# Fitting a nanobody to bacterial inosine-5'-monophosphate dehydrogenase

This site on bacterial inosine-5'-monophosphate dehydrogenase mixes greasy side chains with charged ones and a stretch of loop backbone. A binder has to cover the nonpolar surface without leaving polar groups cut off from water and short of partners. All structures and binding changes here come from a computational model of the interface, not from measurement.

Target sequence: MTTVRQLLEEKKHVGYISVPSTATVLQALKIMDERRIGSVMVTDGAKIVGIYTERDYLRKGELEGRVAKDTLIKDVMTTRMVTVHKDTSVDECVALMKQYLIRHLPVAEEGQIVGMVSMRDVMVAAIENRESEIRGLENYILGSEFRS

Starting nanobody: EVQLVESGGGVVQPGGSLRLSCAASGFTFRLSIMSWVRQAPGKGPEWVSSIMPGGDFTLYADSVKGRFTISRDNSKNTLYLQMNSLRPEDTALYYCARDRGFDYARGRSSYYDHSSQGTLVTVSS

Co-folded model of the target and the binder:
């Protein structure tokens, strides 16, 4: 069973991309565009204090008439987060994303956010697990037929 | 309909222990983040603890860390709070709630979509 720990070890960039809370929305959007990601973590010093997502941009920026170059991330970021732990399973991540209608799960350890997994990360891992399971069954069947 | 029914409150001496229970129905308990919240007389609600659906991750307010243990039994749709080394300042109405996420800027949870009525815990000699 694949866990968040395994997902984080396989990733090399997504869980650590952040902006300071004093950054503008425009600065965050440029990073999201350059890195081709749908969210960034928000920091105060070394501590992660929030997340800013494409949904936040739509709902708290454009729909409320805010100008990206003049809006600080701290004023529009999401601070209430549904988080998971490194030992949380991929299947539980899918259940949480479905239940809470979210596409990103920050990863917490000892009360601090240490990474993030996206719906894409979780779904790719879930597909790979099923493909591995199918290949294992195919090899067993083929091995049995060859021996007989 | 979502229902949360708590029990286990009472009067206890300082240093004592109590175990609270919260029976859940009307929603998929095993997929929900659950929390304990308390409200002392004349004060606002205070987040106490939260637990992830699988029981694999727990969070505690600094004021109760090391003394309280949150747990859940998904087969019985029941949430628990074991309270040890109780102090007079723990006196409050305790209730369970279905949690909508932890606020990392404030270091607490503060948004719930359903809550129970509460059970009174009194710590006094």
């Amino acid at each position: 069973m694949t866990t968040v720990r395994q997902l984080l070890e396989e990733k090399k960039h997504v869980g650590y991309i952040s902006v300071p809370s004093t950054a503008t929305v425009l600065q965050a959007l440029k990073i999201m565009d350059e890195r081709r990601i749908g969210s960034v973590m928000v920091t105060d010093g070394a501590k992660i204090v929030g997340i800013y997502t494409e949904r936040d941009y739509l709902r708290k920026g454009e729909l409320e008439g805010r100008v990206a170059k003049d809006t600080l991330i701290k004023d529009v970021m999401t601070t209430r987060m549904v988080t998971v732990h490194k030992d949380t399973s991929v299947d539980e991540c899918v259940a949480l994303m479905k239940q809470y209608l979210i596409r990103h799960l920050p990863v917490a350890e000892e009360g601090q956010i240490v990474g993030m997994v996206s719906m894409r990360d979780v779904m790719v891992a879930a597909i790979e697990n099923r493909e591995s399971e199918i290949r294992g069954l195919e090899n067993y069947i083929l091995g049995s037929e060859f021996r007989s | 309909e979502v229902q949360l029914v708590e029990s286990g409150g009472g009067v206890v001496q300082p240093g004592g222990s109590l175990r609270l229970s919260c029976a859940a129905s009307g929603f998929t308990f095993r997929l929900s983040i659950m929390s304990w919240v308390r409200q002392a007389p004349g004060k606002g609600p205070e987040w106490v603890s939260s637990i992830m659906p699988g029981g694999d991750f727990t969070l505690y307010a600094d004021s109760v860390k090391g003394r309280f243990t949150i747990s859940r039994d998904n087969s019985k749709n029941t949430l628990y709070l074991q309270m040890n080394s109780l102090r007079p300042e723990d006196t409050a109405l305790y209730y369970c709630a279905r949690d909508r996420g932890f606020d990392y800027a404030r270091g607490r949870s503060s948004y719930y979509d359903h809550s129970s009525q509460g059970t009174l815990v009194t710590v006094s000699s």

Numbering runs sequentially along each chain rather than by an antibody scheme. Each design is compared with the parent sequence, meaning the best one so far.

## D to Y at position 56

Once D to Y at position 56 is made, the predicted interaction is strengthened. Binder D56 hydrogen-bonds to target T88 but sits near the negative target E92. Tyrosine instead rests against target H85 and D87, so relieved repulsion and added surface probably help. Binder L31 and F57 gain contacts with target A95 and G111 respectively, while binder G54 loses its backbone bond to E92. This becomes the parent sequence.

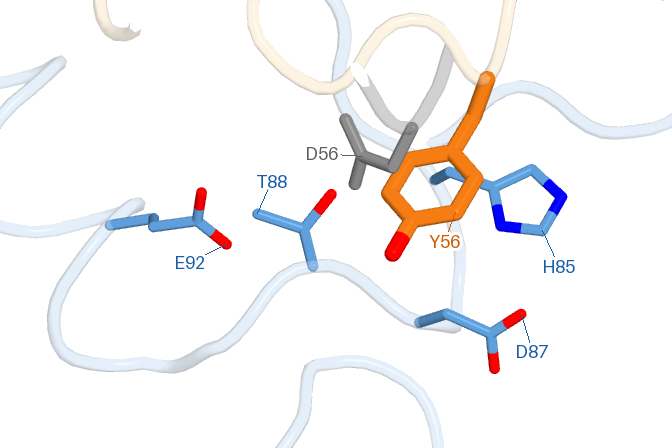
D to Y at position 56, with the old side chain gray, the new one orange and target H85, D87, T88 and E92 blue. In every panel, a dashed line is a polar contact in that particular model; the text counts only contacts that most of the models share.

## M to S at position 52, Y to T at 56, D to L at 99

Combining M to S at 52, Y to T at 56 and D to L at 99 severely compromises predicted affinity. In the parent, Y56 lies against target H85 and D87, while M52 and D99 graze target T83 and Y100 respectively. The variant cannot be placed reliably, so contacts do not identify a culprit.

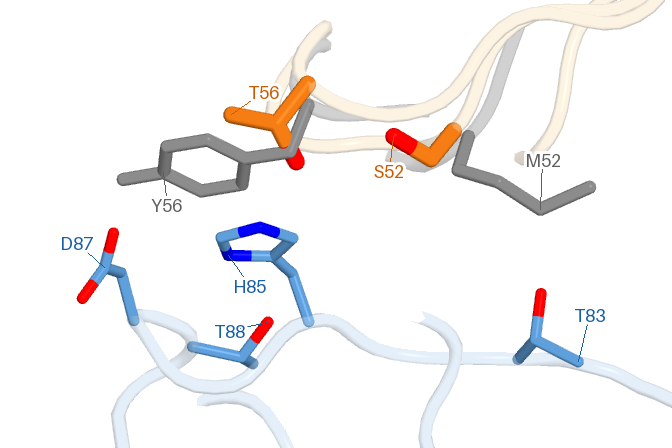
Y to T at 56 and M to S at 52, overlaid on the parent's pose near target T83, H85, D87 and T88.

## Y to D at position 111

In the variant with Y to D at 111, the binder's modelled hold is about unchanged. Both side chains lean on target R80, and aspartate adds a salt bridge. The cost of pulling water off the charges may cancel that gain. The parent keeps Y111.

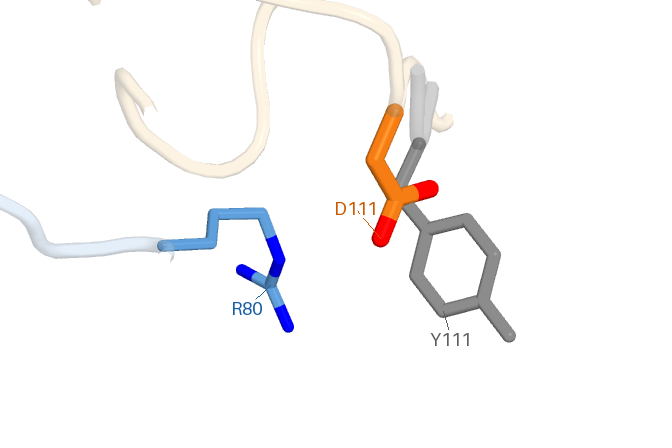
Y to D at 111 beside target R80.

## A to N at position 105

My reading of the prediction is that A to N at 105 greatly weakens binding. Contact with target T79 survives, but the main-chain hydrogen bond to target V49 disappears. The larger, polar amide may fit poorly where the backbones approach each other. Alanine stays.

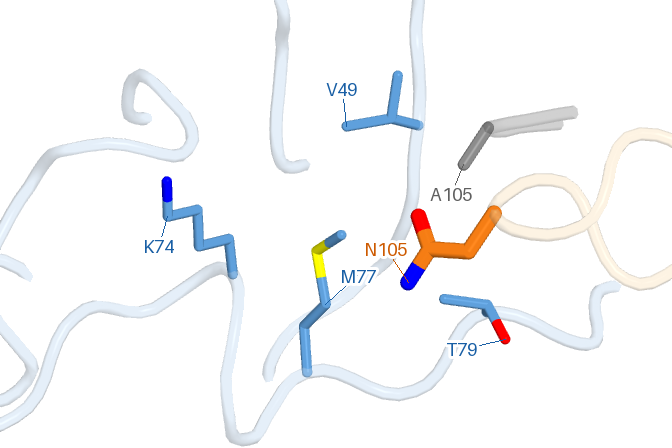
A to N at 105 with target V49, K74, M77 and T79.

## R to H at position 100, Y to E at 104

Introduced together, R to H at 100 and Y to E at 104 give a badly compromised predicted affinity. Binder R100 only brushes target Y100, whereas binder Y104 nestles against target V49, M81, T83 and I113. No dependable pose emerges. A charge on that largely nonpolar patch is my suspect, though the substitutions are not separated.

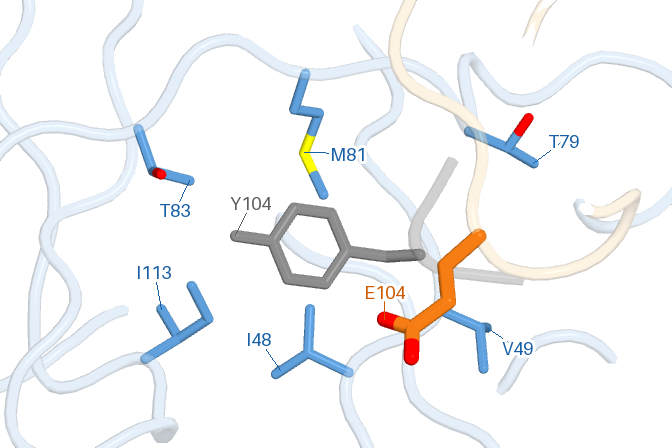
Y to E at 104, overlaid on the parent's pose among target V49, T79, M81, T83 and I113.

## R to K at position 30, F to Y at 102

Once R to K at 30 and F to Y at 102 are made, the computed interaction is roughly preserved, and the parent stands. Position 30 gives up a marginal contact with target E92. Position 102 keeps its main-chain bond to target M81, which either ring allows. The bond from binder A105 to target V49 also vanishes here, so its loss alone probably does not explain the asparagine result.

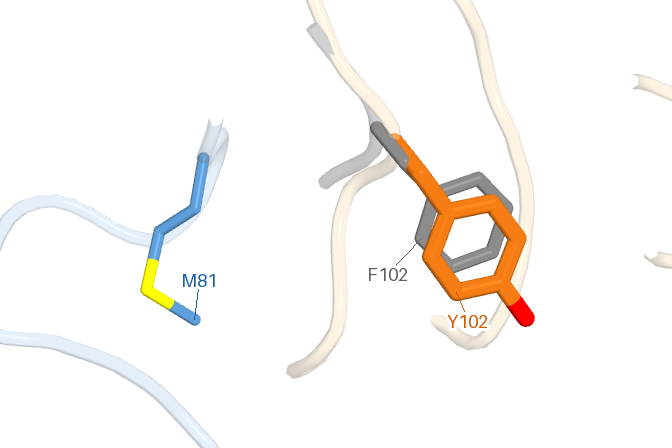
F to Y at 102 beside target M81.

## Y to P at position 104

The Y to P substitution at 104 sharply compromises expected affinity, leaving no trustworthy pose. Proline removes the aromatic ring from the patch around target V49 and M81. It also lacks an amide hydrogen and restricts the backbone, which could disrupt main-chain pairing with target T79.

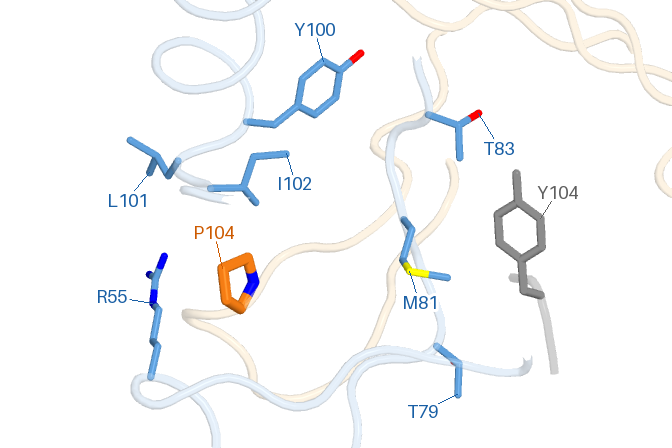
Y to P at 104, overlaid on the parent's pose, with target residues including T79, M81 and T83.

## Y to D at position 56, G to I at 101

With Y to D at 56 and G to I at 101, the binder's predicted hold is much weaker. Position 56 trades target H85 and D87 for a faint touch on target E110, and I101 presses against target R80. The binder shifts: its I33 loses target V82 and Y100, and its L31 loses target A95. Bulk replacing glycine may drive that movement, but either substitution could contribute.

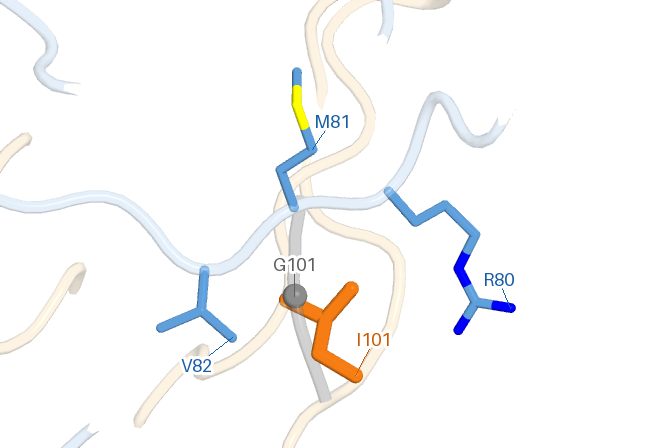
G to I at 101 with target R80, M81 and V82.

## I to Q at position 33, G to A at 101, F to W at 102

Going by the model, I expect I to Q at 33, G to A at 101 and F to W at 102 to weaken binding greatly. The parent's I33 sits against target V82 and Y100, a surface that polar glutamine may suit poorly. Without a reliable pose, the other two substitutions remain equally suspect.

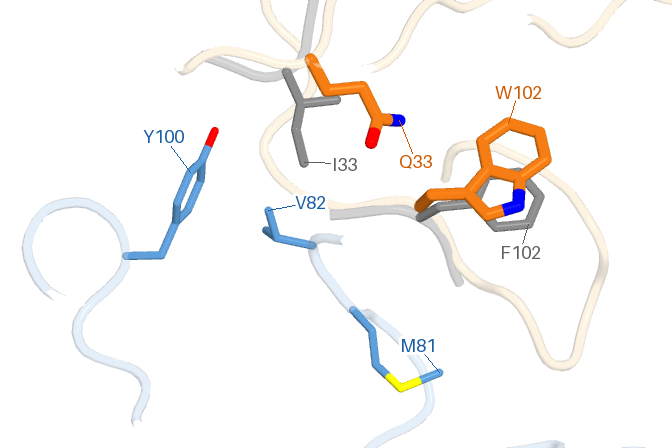
F to W at 102 and I to Q at 33 with target M81, V82 and Y100.

## Y to D at position 56, Y to F at 104, S to T at 110

Introduced together, Y to D at 56, Y to F at 104 and S to T at 110 give a greatly improved predicted affinity. F104 keeps target V49, M81 and the backbone bond to T79, while letting go of T83 and I113. D56 now hydrogen-bonds to target H85, and T110 to target R80, where serine has no steady partner. Binder M52 and P53 settle onto target V82, with M52 also reaching T83, as contacts with target A95 and L96 lapse.

Dropping the tyrosine hydroxyl may let the binder seat better, but no substitution can claim sole credit. All three enter the parent sequence.

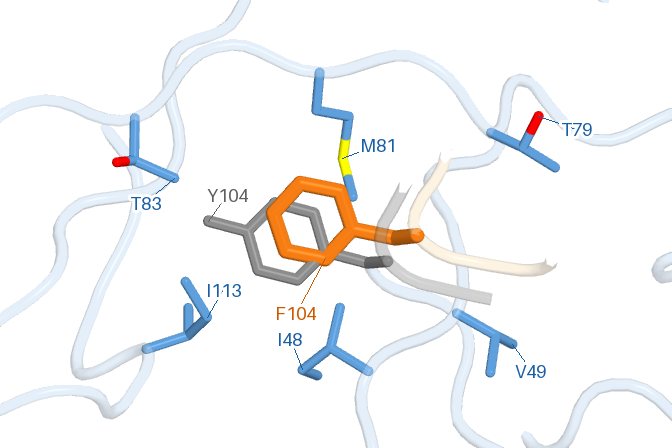
Y to F at 104 among target I48, V49, T79, M81, T83 and I113.

## R to F at position 30, G to E at 101, F to M at 104

Once R to F at 30, G to E at 101 and F to M at 104 are made, the modelled interaction is undermined. M104 retains the ring's partners, but F30 replaces a salt bridge to target E92 with simple contact. E101 meets target R80, while binder T110 loses its bond to that arginine. The lost polar interactions may explain the decline.

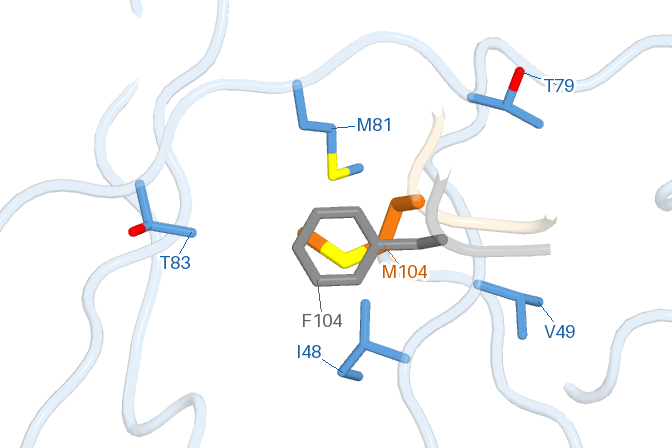
F to M at 104 with target I48, V49, T79, M81 and T83.

## R to G at position 100, G to F at 101, A to G at 105

Combining R to G at 100, G to F at 101 and A to G at 105 heavily compromises computed affinity. In the parent, R100 bonds to the backbone of target Q99, and A105 touches target T79. The variant has no convincing placement, perhaps because relocating glycines reshapes the binding loop.

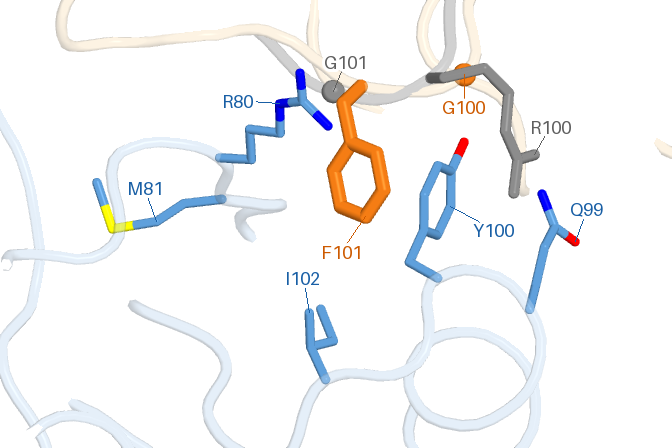
G to F at 101 and R to G at 100 with target R80, M81, Q99, Y100 and I102.

## D to T at position 99, T to A at 110

In the variant with D to T at 99 and T to A at 110, the predicted hold is far weaker and the pose uncertain. Alanine cannot make threonine's hydrogen bond to target R80. D99 only skims target Y100, so any larger role, such as supporting the loop, is conjecture.

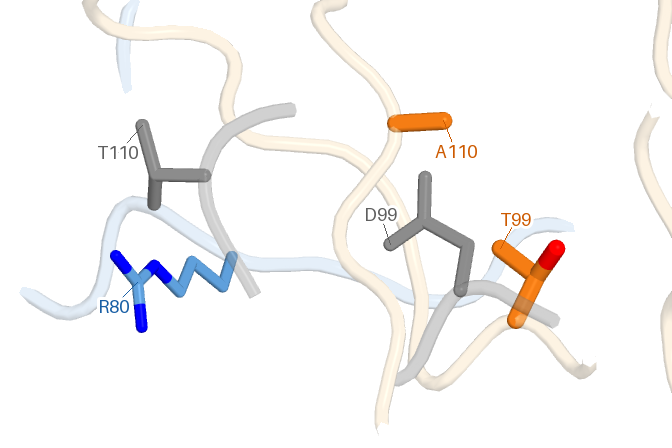
D to T at 99 and T to A at 110 with target R80.

## G to I at position 101, T to S at 110

My expectation from the model is that G to I at 101 with T to S at 110 weakens binding drastically. The parent's G101 lies close to target R80, M81 and Y100, where a branched side chain may not fit. Serine may also forfeit the bond to R80, but there is no credible pose to check.

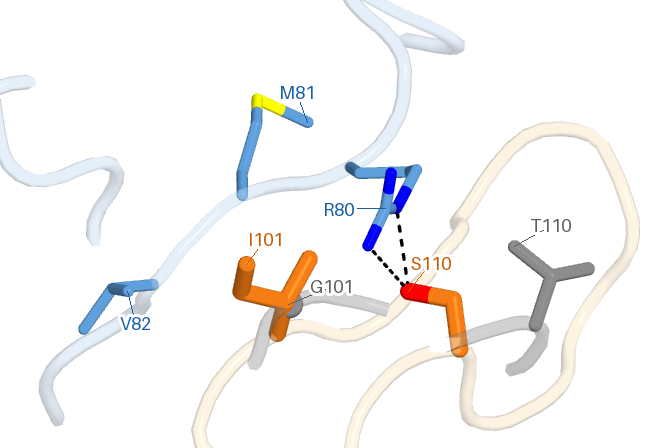
G to I at 101 and T to S at 110 with target R80, M81 and V82.

## I to L at position 33, D to T at 56

Introduced together, I to L at 33 and D to T at 56 give an improved predicted affinity. L33 keeps the backbone bond to target Y100 but loses close packing with it and V82. T56 only grazes target H85, and binder T110 loses its bond to target R80.

Gains elsewhere seem to compensate: binder S32 hydrogen-bonds to target Q99, binder R100 lies against target Y100, and binder D103 meets R80. Both substitutions are kept.

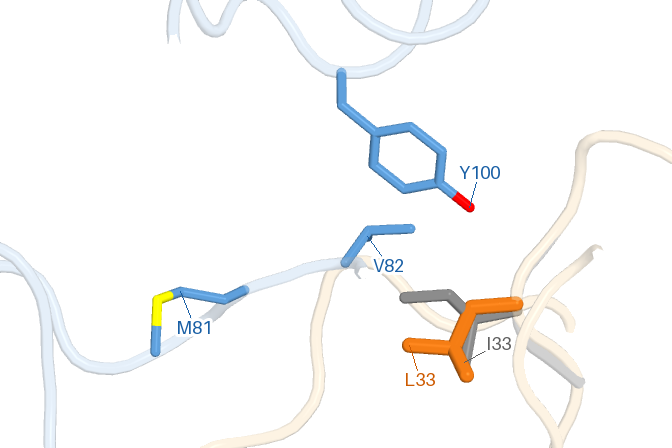
I to L at 33 with target M81, V82 and Y100.

## What this target wants

The best design carries L33, T56, F104 and T110. It is predicted to bind far better than the start, with a confidently modelled interface.

Final sequence: EVQLVESGGGVVQPGGSLRLSCAASGFTFRLSLMSWVRQAPGKGPEWVSSIMPGGTFTLYADSVKGRFTISRDNSKNTLYLQMNSLRPEDTALYYCARDRGFDFARGRSTYYDHSSQGTLVTVSS

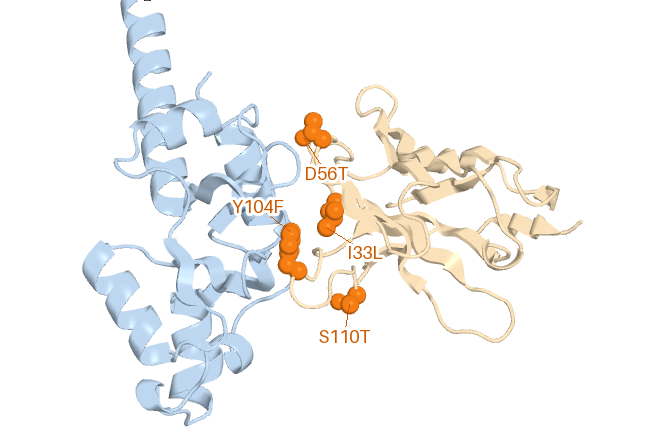
The final complex, with the target pale blue, the binder pale orange and side chains that differ from the start as orange spheres.

The predictions favor a loop that pairs backbone with backbone, joining binder F102, F104 and A105 to target M81, T79 and V49 respectively. They prefer an uncharged aromatic ring at 104 and a small alanine at 105. Around this core, binder M52, P53 and F57 cover the surface around target V82, T83 and A108. Binder residues 30 to 33 engage the target helix, with R30 pairing with target E92.

Binder position 102 appears to tolerate tyrosine and 111 aspartate, while the preference at 56 seems to depend on context. The clearest things to avoid are proline at 104 and asparagine at 105. Every design that alters binder D99, R100 or G101, or puts a charge at 104, also fares worse in the predictions. Those substitutions never come alone, so avoiding them is a precaution rather than a proven rule.